# Editing a nanobody against a Dopey N-terminal domain-containing protein

The target is a Dopey N-terminal domain-containing protein from Trametes.

Target sequence: MALPTSDNNWEYVRASAAAALSEVYPRKRVEKALDFVQLVRRQLAGRPAAYDHFFKALKLYEEGRVELVDVLLQLMILCASTPKLLQELNYFLPQGYSYQTSFGMPQNVELITPMGTVPHTSVATAQ

Starting nanobody, numbered sequentially along the chain: QVQLVESVGGLVQPGDSLRLSCAASGPTFNLYELAWFRQVPGKEREFVSHIDNEGDPDYADSVEGRFTISRDSAKRTVYLQMNTLAPEDTAAYYCAAPNPLSVLRLSPNAIASWGQGTLVTVSS

This is the structural model for those sequences.
Amino acid sequence: MALPTSDNNWEYVRASAAAALSEVYPRKRVEKALDFVQLVRRQLAGRPAAYDHFFKALKLYEEGRVELVDVLLQLMILCASTPKLLQELNYFLPQGYSYQTSFGMPQNVELITPMGTVPHTSVATAQ
Amino acid sequence: QVQLVESVGGLVQPGDSLRLSCAASGPTFNLYELAWFRQVPGKEREFVSHIDNEGDPDYADSVEGRFTISRDSAKRTVYLQMNTLAPEDTAAYYCAAPNPLSVLRLSPNAIASWGQGTLVTVSS
Repeated sequence: MALPTSDNNWEYVRASAAAALSEVYPRKRVEKALDFVQLVRRQLAGRPAAYDHFFKALKLYEEGRVELVDVLLQLMILCASTPKLLQELNYFLPQGYSYQTSFGMPQNVELITPMGTVPHTSVATAQ
Repeated sequence: QVQLVESVGGLVQPGDSLRLSCAASGPTFNLYELAWFRQVPGKEREFVSHIDNEGDPDYADSVEGRFTISRDSAKRTVYLQMNTLAPEDTAAYYCAAPNPLSVLRLSPNAIASWGQGTLVTVSS
């Protein structure tokens, strides 16, 4: 199912997705996912390349071509200027994974994993 | 791959209770949320219950108030307590581990792992 690229298609996509996905996903998870996708659309509206890269990274993970931690690090770089997206993504992360921001300092985002914490500065300098 | 193993189901009488468990094993433990589905032969699989990453439960309308889902993270196990069972609850019950993040693509590849299923029969 293709994700929407314009506002006038979102209500159609949302209705179709809710019907189809509720047979395979729990209802609450579907509703939160649709709200999150709308947030991504709004937050990345001025950055269409970033929007495309966001969902391509998720596709690679779904296809098994990258590991969970790798996709979460890619998203941390991509969303460094939109830390609200990272905070809202936490609902969907498995146990032991979360994004945290230092109090009052959004540039200090870090990824917590079961094997340790990765600060954004480590990932940014590797690029 | 996470492997999911349901407990043995059973044959019970109307009004009885039964507790199912789903234990996760494998090289990666991301057992944070888990769902139960059931299937009556000849019908589509239907949602029963889900416990999310915050520990919040959700239930299908047909089981709310009678079924309770819970999680023991130390044992890597999720439970479904089924009370006041009725013949309509007869089905194969499956636990399922959602694929993390796949739902954000609105993808039909929603479930990373399914259990093999366990039969619960409530006599009529």

All structures and outcomes here come from computation, and no affinity has been measured.

## Trial 1

Three binder edits come together: aspartate 52 to leucine and aspartate 56 to asparagine in CDR2, and alanine 110 to valine in CDR3. Both aspartates form salt bridges with target Lys28, and Asp52 also touches and hydrogen-bonds to target Tyr91. Ala110 rests on target Val24 and Tyr25.

Predicted affinity rises, and this design becomes the parent sequence. Leu52 packs against target Arg29 and Tyr91, Asn56 has no steady partner, and Val110 keeps alanine's neighbours. Added nonpolar contact may outweigh the lost salt bridges, but no single edit can be credited.

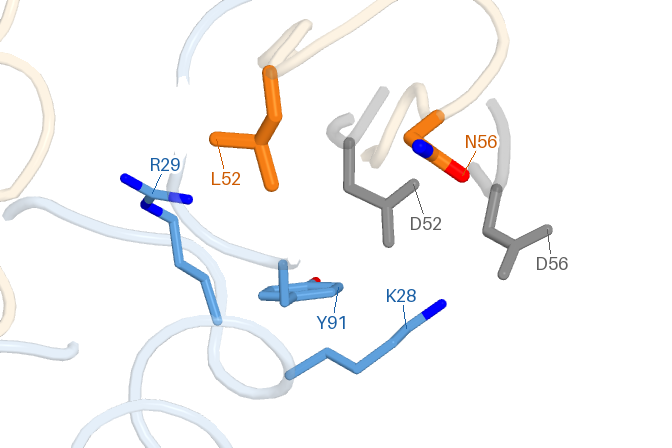
Aspartate 52 to leucine and aspartate 56 to asparagine near target Lys28, Arg29 and Tyr91, with old side chains gray, new ones orange and target residues blue. Throughout, dashed lines are the polar contacts of just the one model drawn; the description keeps to bonds found in a majority of the models.

## Trial 2

The edit is asparagine 109 to lysine, in CDR3, where the asparagine only grazes target Glu62.

Predicted affinity is essentially unchanged, so the parent sequence stays. Lysine could pair with glutamate, but it too only brushes Glu62, which suggests that the position is peripheral.

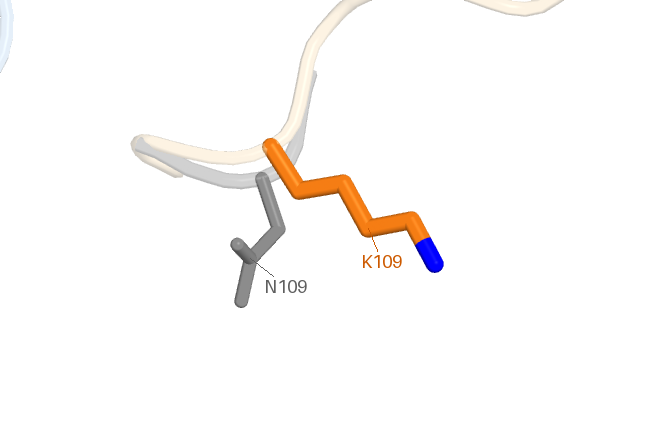
Asparagine 109 to lysine, with no target residue near enough to draw.

## Trial 3

CDR3 takes the edit leucine 104 to histidine. The leucine sits against Ala33, Phe36 and Phe92 on the target's helices.

Predicted affinity falls sharply, and the edit is dropped. The complex cannot be modelled reliably, so the new contacts are unknown. A polar ring probably suits this hydrophobic patch poorly, since it offers no side-chain hydrogen-bond partners.

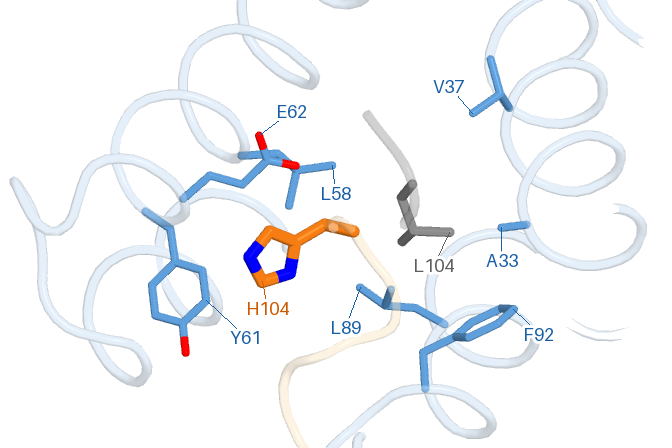
Leucine 104 to histidine among target residues including Ala33, Leu58 and Phe92.

## Trial 4

This trial combines tyrosine 32 to proline in CDR1 with serine 102 to aspartate and leucine 106 to arginine in CDR3. On the target, Tyr32 touches Gln95, Ser102 lightly contacts Tyr25 and Glu62, and Leu106 nestles among Trp10, Ala17, Leu21, Leu34 and Val37.

The design is expected to be a much weaker binder and is discarded. Its placement is uncertain. Arginine may bring charge into a hydrophobic pocket, aspartate may repel Glu62, and proline may distort CDR1, but these effects cannot be separated.

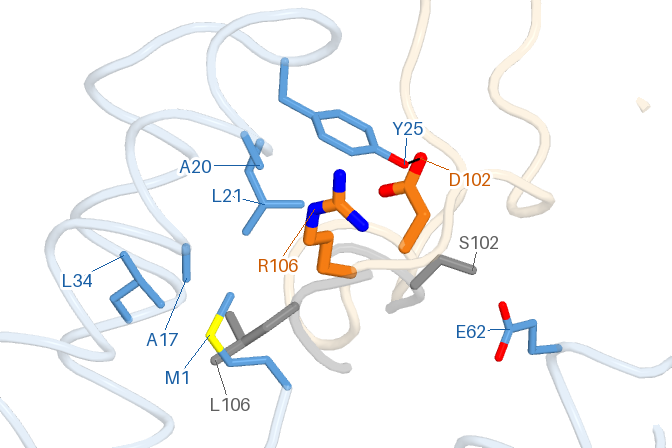
Leucine 106 to arginine and serine 102 to aspartate, with target residues including Ala17, Leu21, Leu34 and Glu62.

## Trial 5

Binder position 106 changes alone, leucine 106 to valine. The leucine contacts target Trp10, Ala17, Leu21, Leu34 and Val37.

Predicted affinity decreases, and leucine is retained. No dependable binding geometry emerges. Valine is nonpolar but shorter and branched nearer the backbone, so the pocket seems to require reach as well as hydrophobicity.

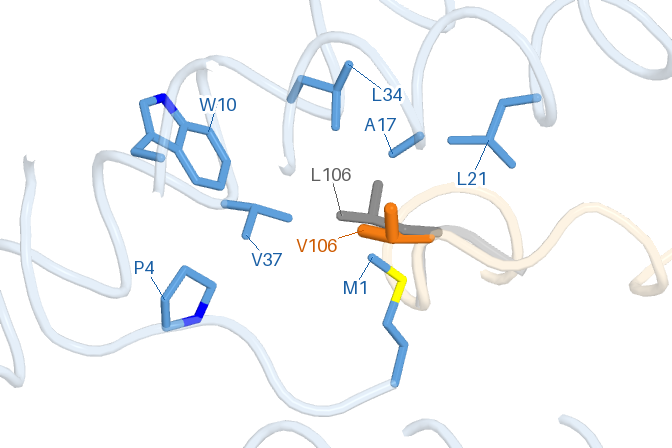
Leucine 106 to valine near target Trp10, Ala17, Leu21, Leu34 and Val37.

## Trial 6

CDR3 receives leucine 101 to isoleucine, arginine 105 to tyrosine and valine 110 to isoleucine. Leu101 touches target Leu58 and Phe92. Arg105 lies along target Leu58, Lys59 and Glu62, forming a salt bridge with the last, while Val110 meets target Val24 and Tyr25.

Predicted affinity falls, and none of the edits is kept. The model cannot place this binder with confidence. Tyrosine's inability to form the salt bridge is one plausible cause, though either isoleucine could also fit badly.

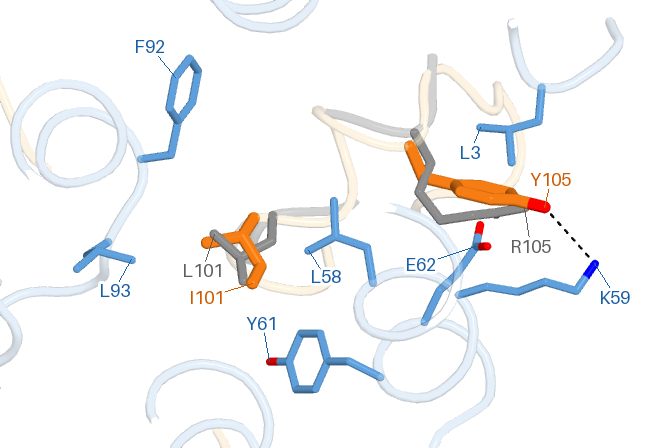
Arginine 105 to tyrosine and leucine 101 to isoleucine near target Leu58, Lys59, Glu62 and Phe92.

## Trial 7

The edit is glutamate 54 to proline, at a CDR2 position with no steady target contact.

Predicted affinity increases, giving a new parent sequence. Pro54 also lacks a steady partner here, and binder Pro100 loses touch with target Pro94, so the contacts do not explain the gain. Proline may stiffen CDR2 in a useful shape.

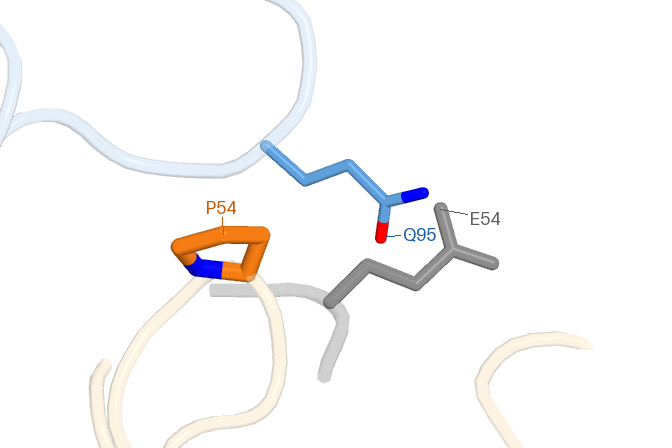
Glutamate 54 to proline beside target Gln95.

## Trial 8

In CDR3, the edit valine 110 to glycine removes a side chain that leans on target Tyr25.

Predicted affinity holds about level, and the parent sequence keeps valine. Gly110 only skims target Tyr25 and Glu62. The backbone of binder Pro100 gains a hydrogen bond to target Arg29, while binder Leu101 leaves target Phe92. Either these changes offset one another or valine contributes little here.

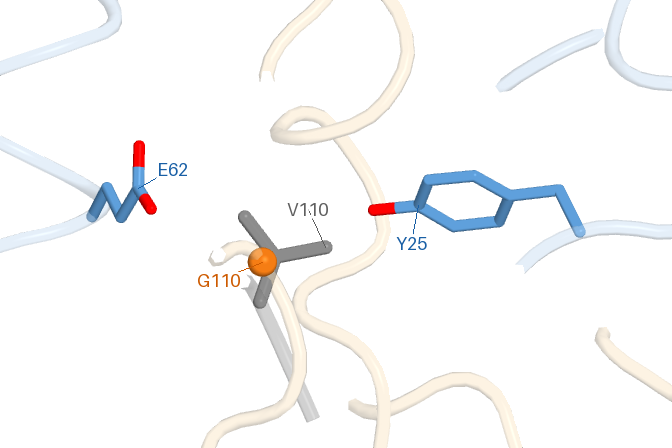
Valine 110 to glycine near target Tyr25 and Glu62.

## Trial 9

The edit is proline 100 to valine, in CDR3. The proline packs against target Tyr61.

Predicted affinity rises substantially, and valine enters the parent sequence. Val100 touches target Pro94 and makes a backbone hydrogen bond to target Tyr61. Binder Pro98 and Val110 gain contacts with target Val24 and Leu21, respectively, while binder Leu31 and Leu106 lose some packing. Replacing proline frees a backbone NH and relaxes a constraint, which may let the loop settle more comfortably.

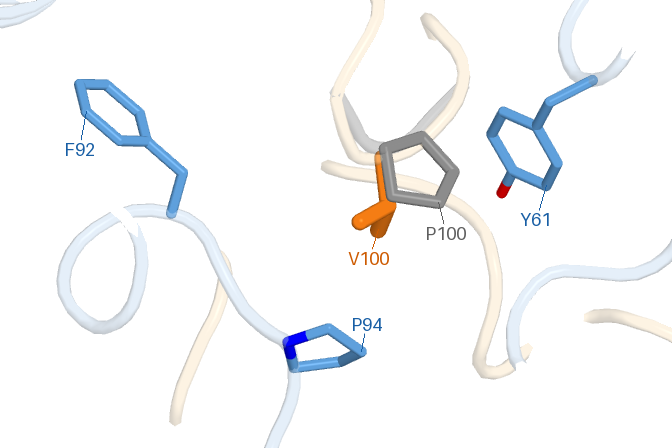
Proline 100 to valine near target Tyr61, Phe92 and Pro94.

## Trial 10

The edit is serine 102 to proline. This CDR3 serine now hydrogen-bonds to target Glu62.

A steep fall in predicted affinity follows, so serine stays. The resulting pose is unreliable. Proline has neither a hydroxyl nor a backbone NH to donate to Glu62, and its ring may also bend the loop between binder Leu101 and Val103.

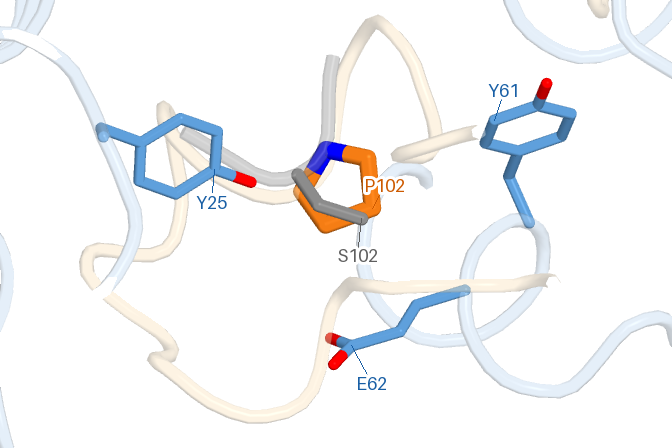
Serine 102 to proline near target Tyr25, Tyr61 and Glu62.

## Trial 11

The binder receives threonine 28 to asparagine in CDR1 and aspartate 58 to tyrosine in CDR2. Thr28 has no steady target contact, and Asp58 just brushes target Pro26 and Lys28.

This design is expected to be a stronger binder, and both edits join the parent sequence. Tyr58 packs against target Pro26, Lys28 and Arg29 and hydrogen-bonds to target Tyr91. Binder Asn56 also bonds to Tyr91, and binder Val103 reaches target Leu21. An aromatic ring suits proline and the aliphatic stems of lysine and arginine. Since binder Asn28 has no steady contact, tyrosine is the likelier contributor, although it is not tested alone.

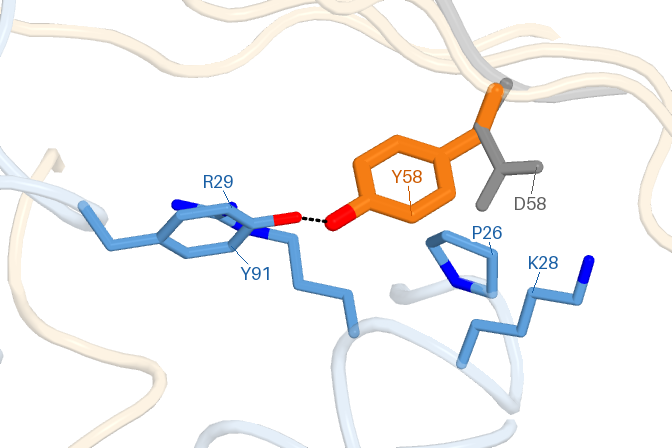
Aspartate 58 to tyrosine near target Pro26, Lys28, Arg29 and Tyr91.

## Trial 12

CDR2 takes the edit leucine 52 to methionine. In the parent sequence, this leucine rests on target Phe92 and Pro94.

Predicted affinity decreases greatly, and the edit is set aside. Met52 touches target Arg29 instead. Binder Asn56 loses its hydrogen bond to target Tyr91, and binder Glu33 leaves target Tyr25. Leucine's compact, branched shape probably fits here better than a long, flexible chain.

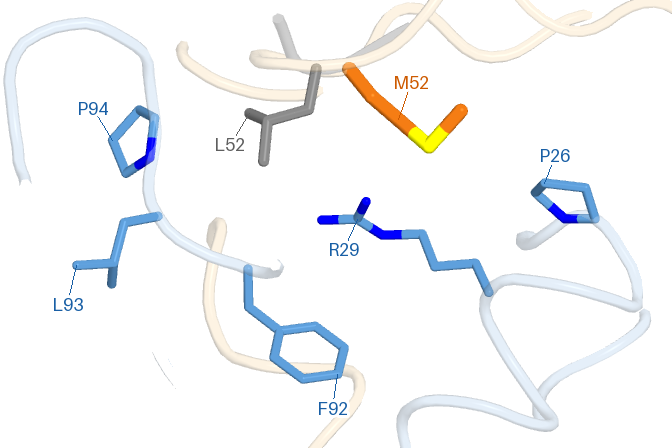
Leucine 52 to methionine near target Arg29, Phe92 and Pro94.

## Trial 13

The edit is leucine 34 to methionine in the binder's CDR1, where the leucine has no steady target contact.

The design is expected to be a weaker binder, so the parent sequence stands. Met34 likewise has no steady partner, but neighbouring Glu33 loses contact with target Tyr25. The effect is probably indirect, perhaps through the packing that supports CDR1.

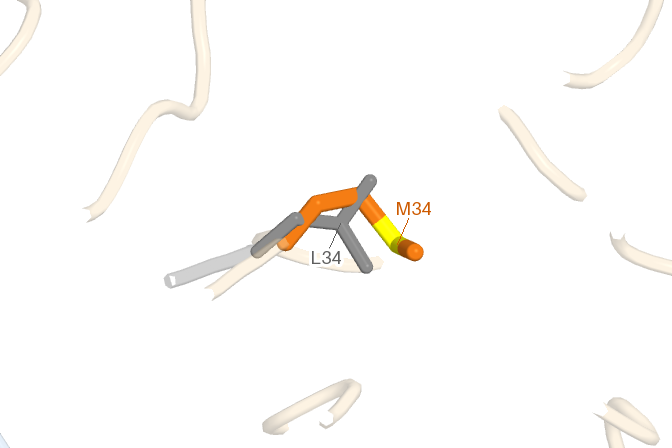
Leucine 34 to methionine, with no target residue within drawing range.

## Trial 14

The edit is tyrosine 58 to proline, in CDR2. The tyrosine covers target Pro26, Lys28 and Arg29 and hydrogen-bonds to target Tyr91.

Predicted affinity falls a long way, and tyrosine is retained. The binder shifts on the target, and Pro58 keeps only the Pro26 contact. Binder Leu106 regains target Leu21, but binder Leu31, Glu33 and Phe37 each lose a partner. Losing the aromatic ring and hydroxyl likely matters, and proline may also disturb the backbone.

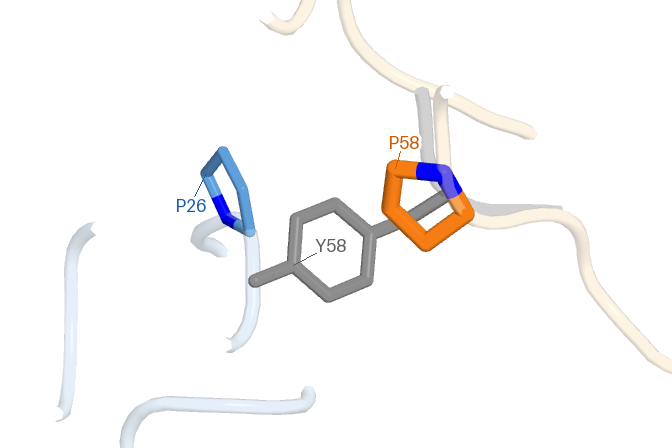
Tyrosine 58 to proline beside target Pro26, with the old binder laid onto the new pose.

## Trial 15

In CDR3, the edit is leucine 101 to lysine. The leucine is surrounded by target Leu58, Tyr61, Leu68 and Phe92.

Predicted affinity decreases sharply, and the edit is rejected. No trustworthy complex is obtained. Burying a charge among these side chains is probably costly, even with target Glu62 nearby.

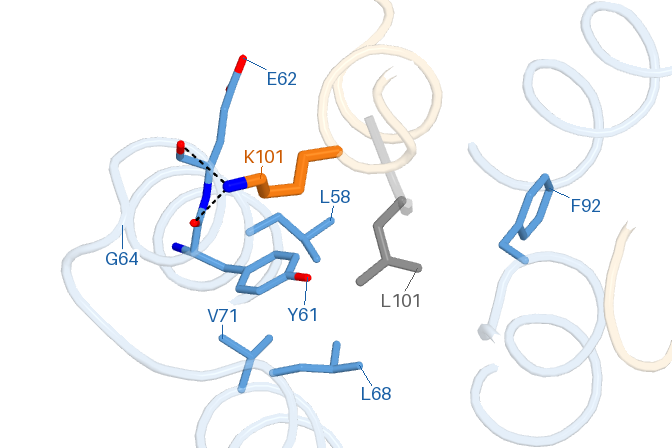
Leucine 101 to lysine near target Leu58, Tyr61, Glu62, Leu68 and Phe92.

## What the target wants from a binder

The best design is the parent sequence from trial 11, carrying Asn28, Leu52, Pro54, Asn56, Tyr58, Val100 and Val110. Its interface is confidently modelled, and its predicted affinity is far above that of the starting nanobody.

Final sequence: QVQLVESVGGLVQPGDSLRLSCAASGPNFNLYELAWFRQVPGKEREFVSHILNPGNPYYADSVEGRFTISRDSAKRTVYLQMNTLAPEDTAAYYCAAPNVLSVLRLSPNVIASWGQGTLVTVSS

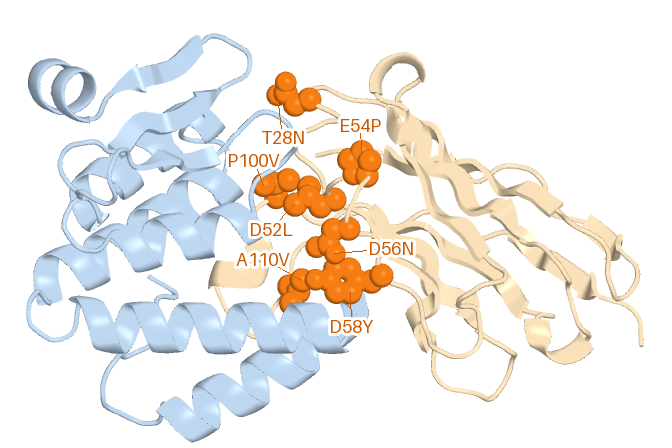
The final complex, with the target pale blue, the binder pale orange and side chains that differ from the start as orange spheres.

The predictions favor a hydrophobic CDR3 against the target's helices. Binder Leu101 meets target Leu58, Tyr61, Leu68 and Phe92, binder Leu104 meets target Ala33, Phe36 and Phe92, and binder Leu106 reaches the pocket by target Trp10. Valine is preferred to proline at binder position 100. Alongside this core, binder Ser102 and Arg105 supply a hydrogen bond and a salt bridge to target Glu62.

In CDR2, the predictions favor branched Leu52 against target Phe92 and Pro94, proline at 54, and aromatic Tyr58 across target Pro26, Lys28 and Arg29, bonded to target Tyr91. Binder positions 109 and 110 appear more tolerant.

The edits to avoid, by these predictions, are polar or charged residues at the CDR3 leucines, a shorter side chain at 106, proline at 58 or 102, and methionine at 34 or 52.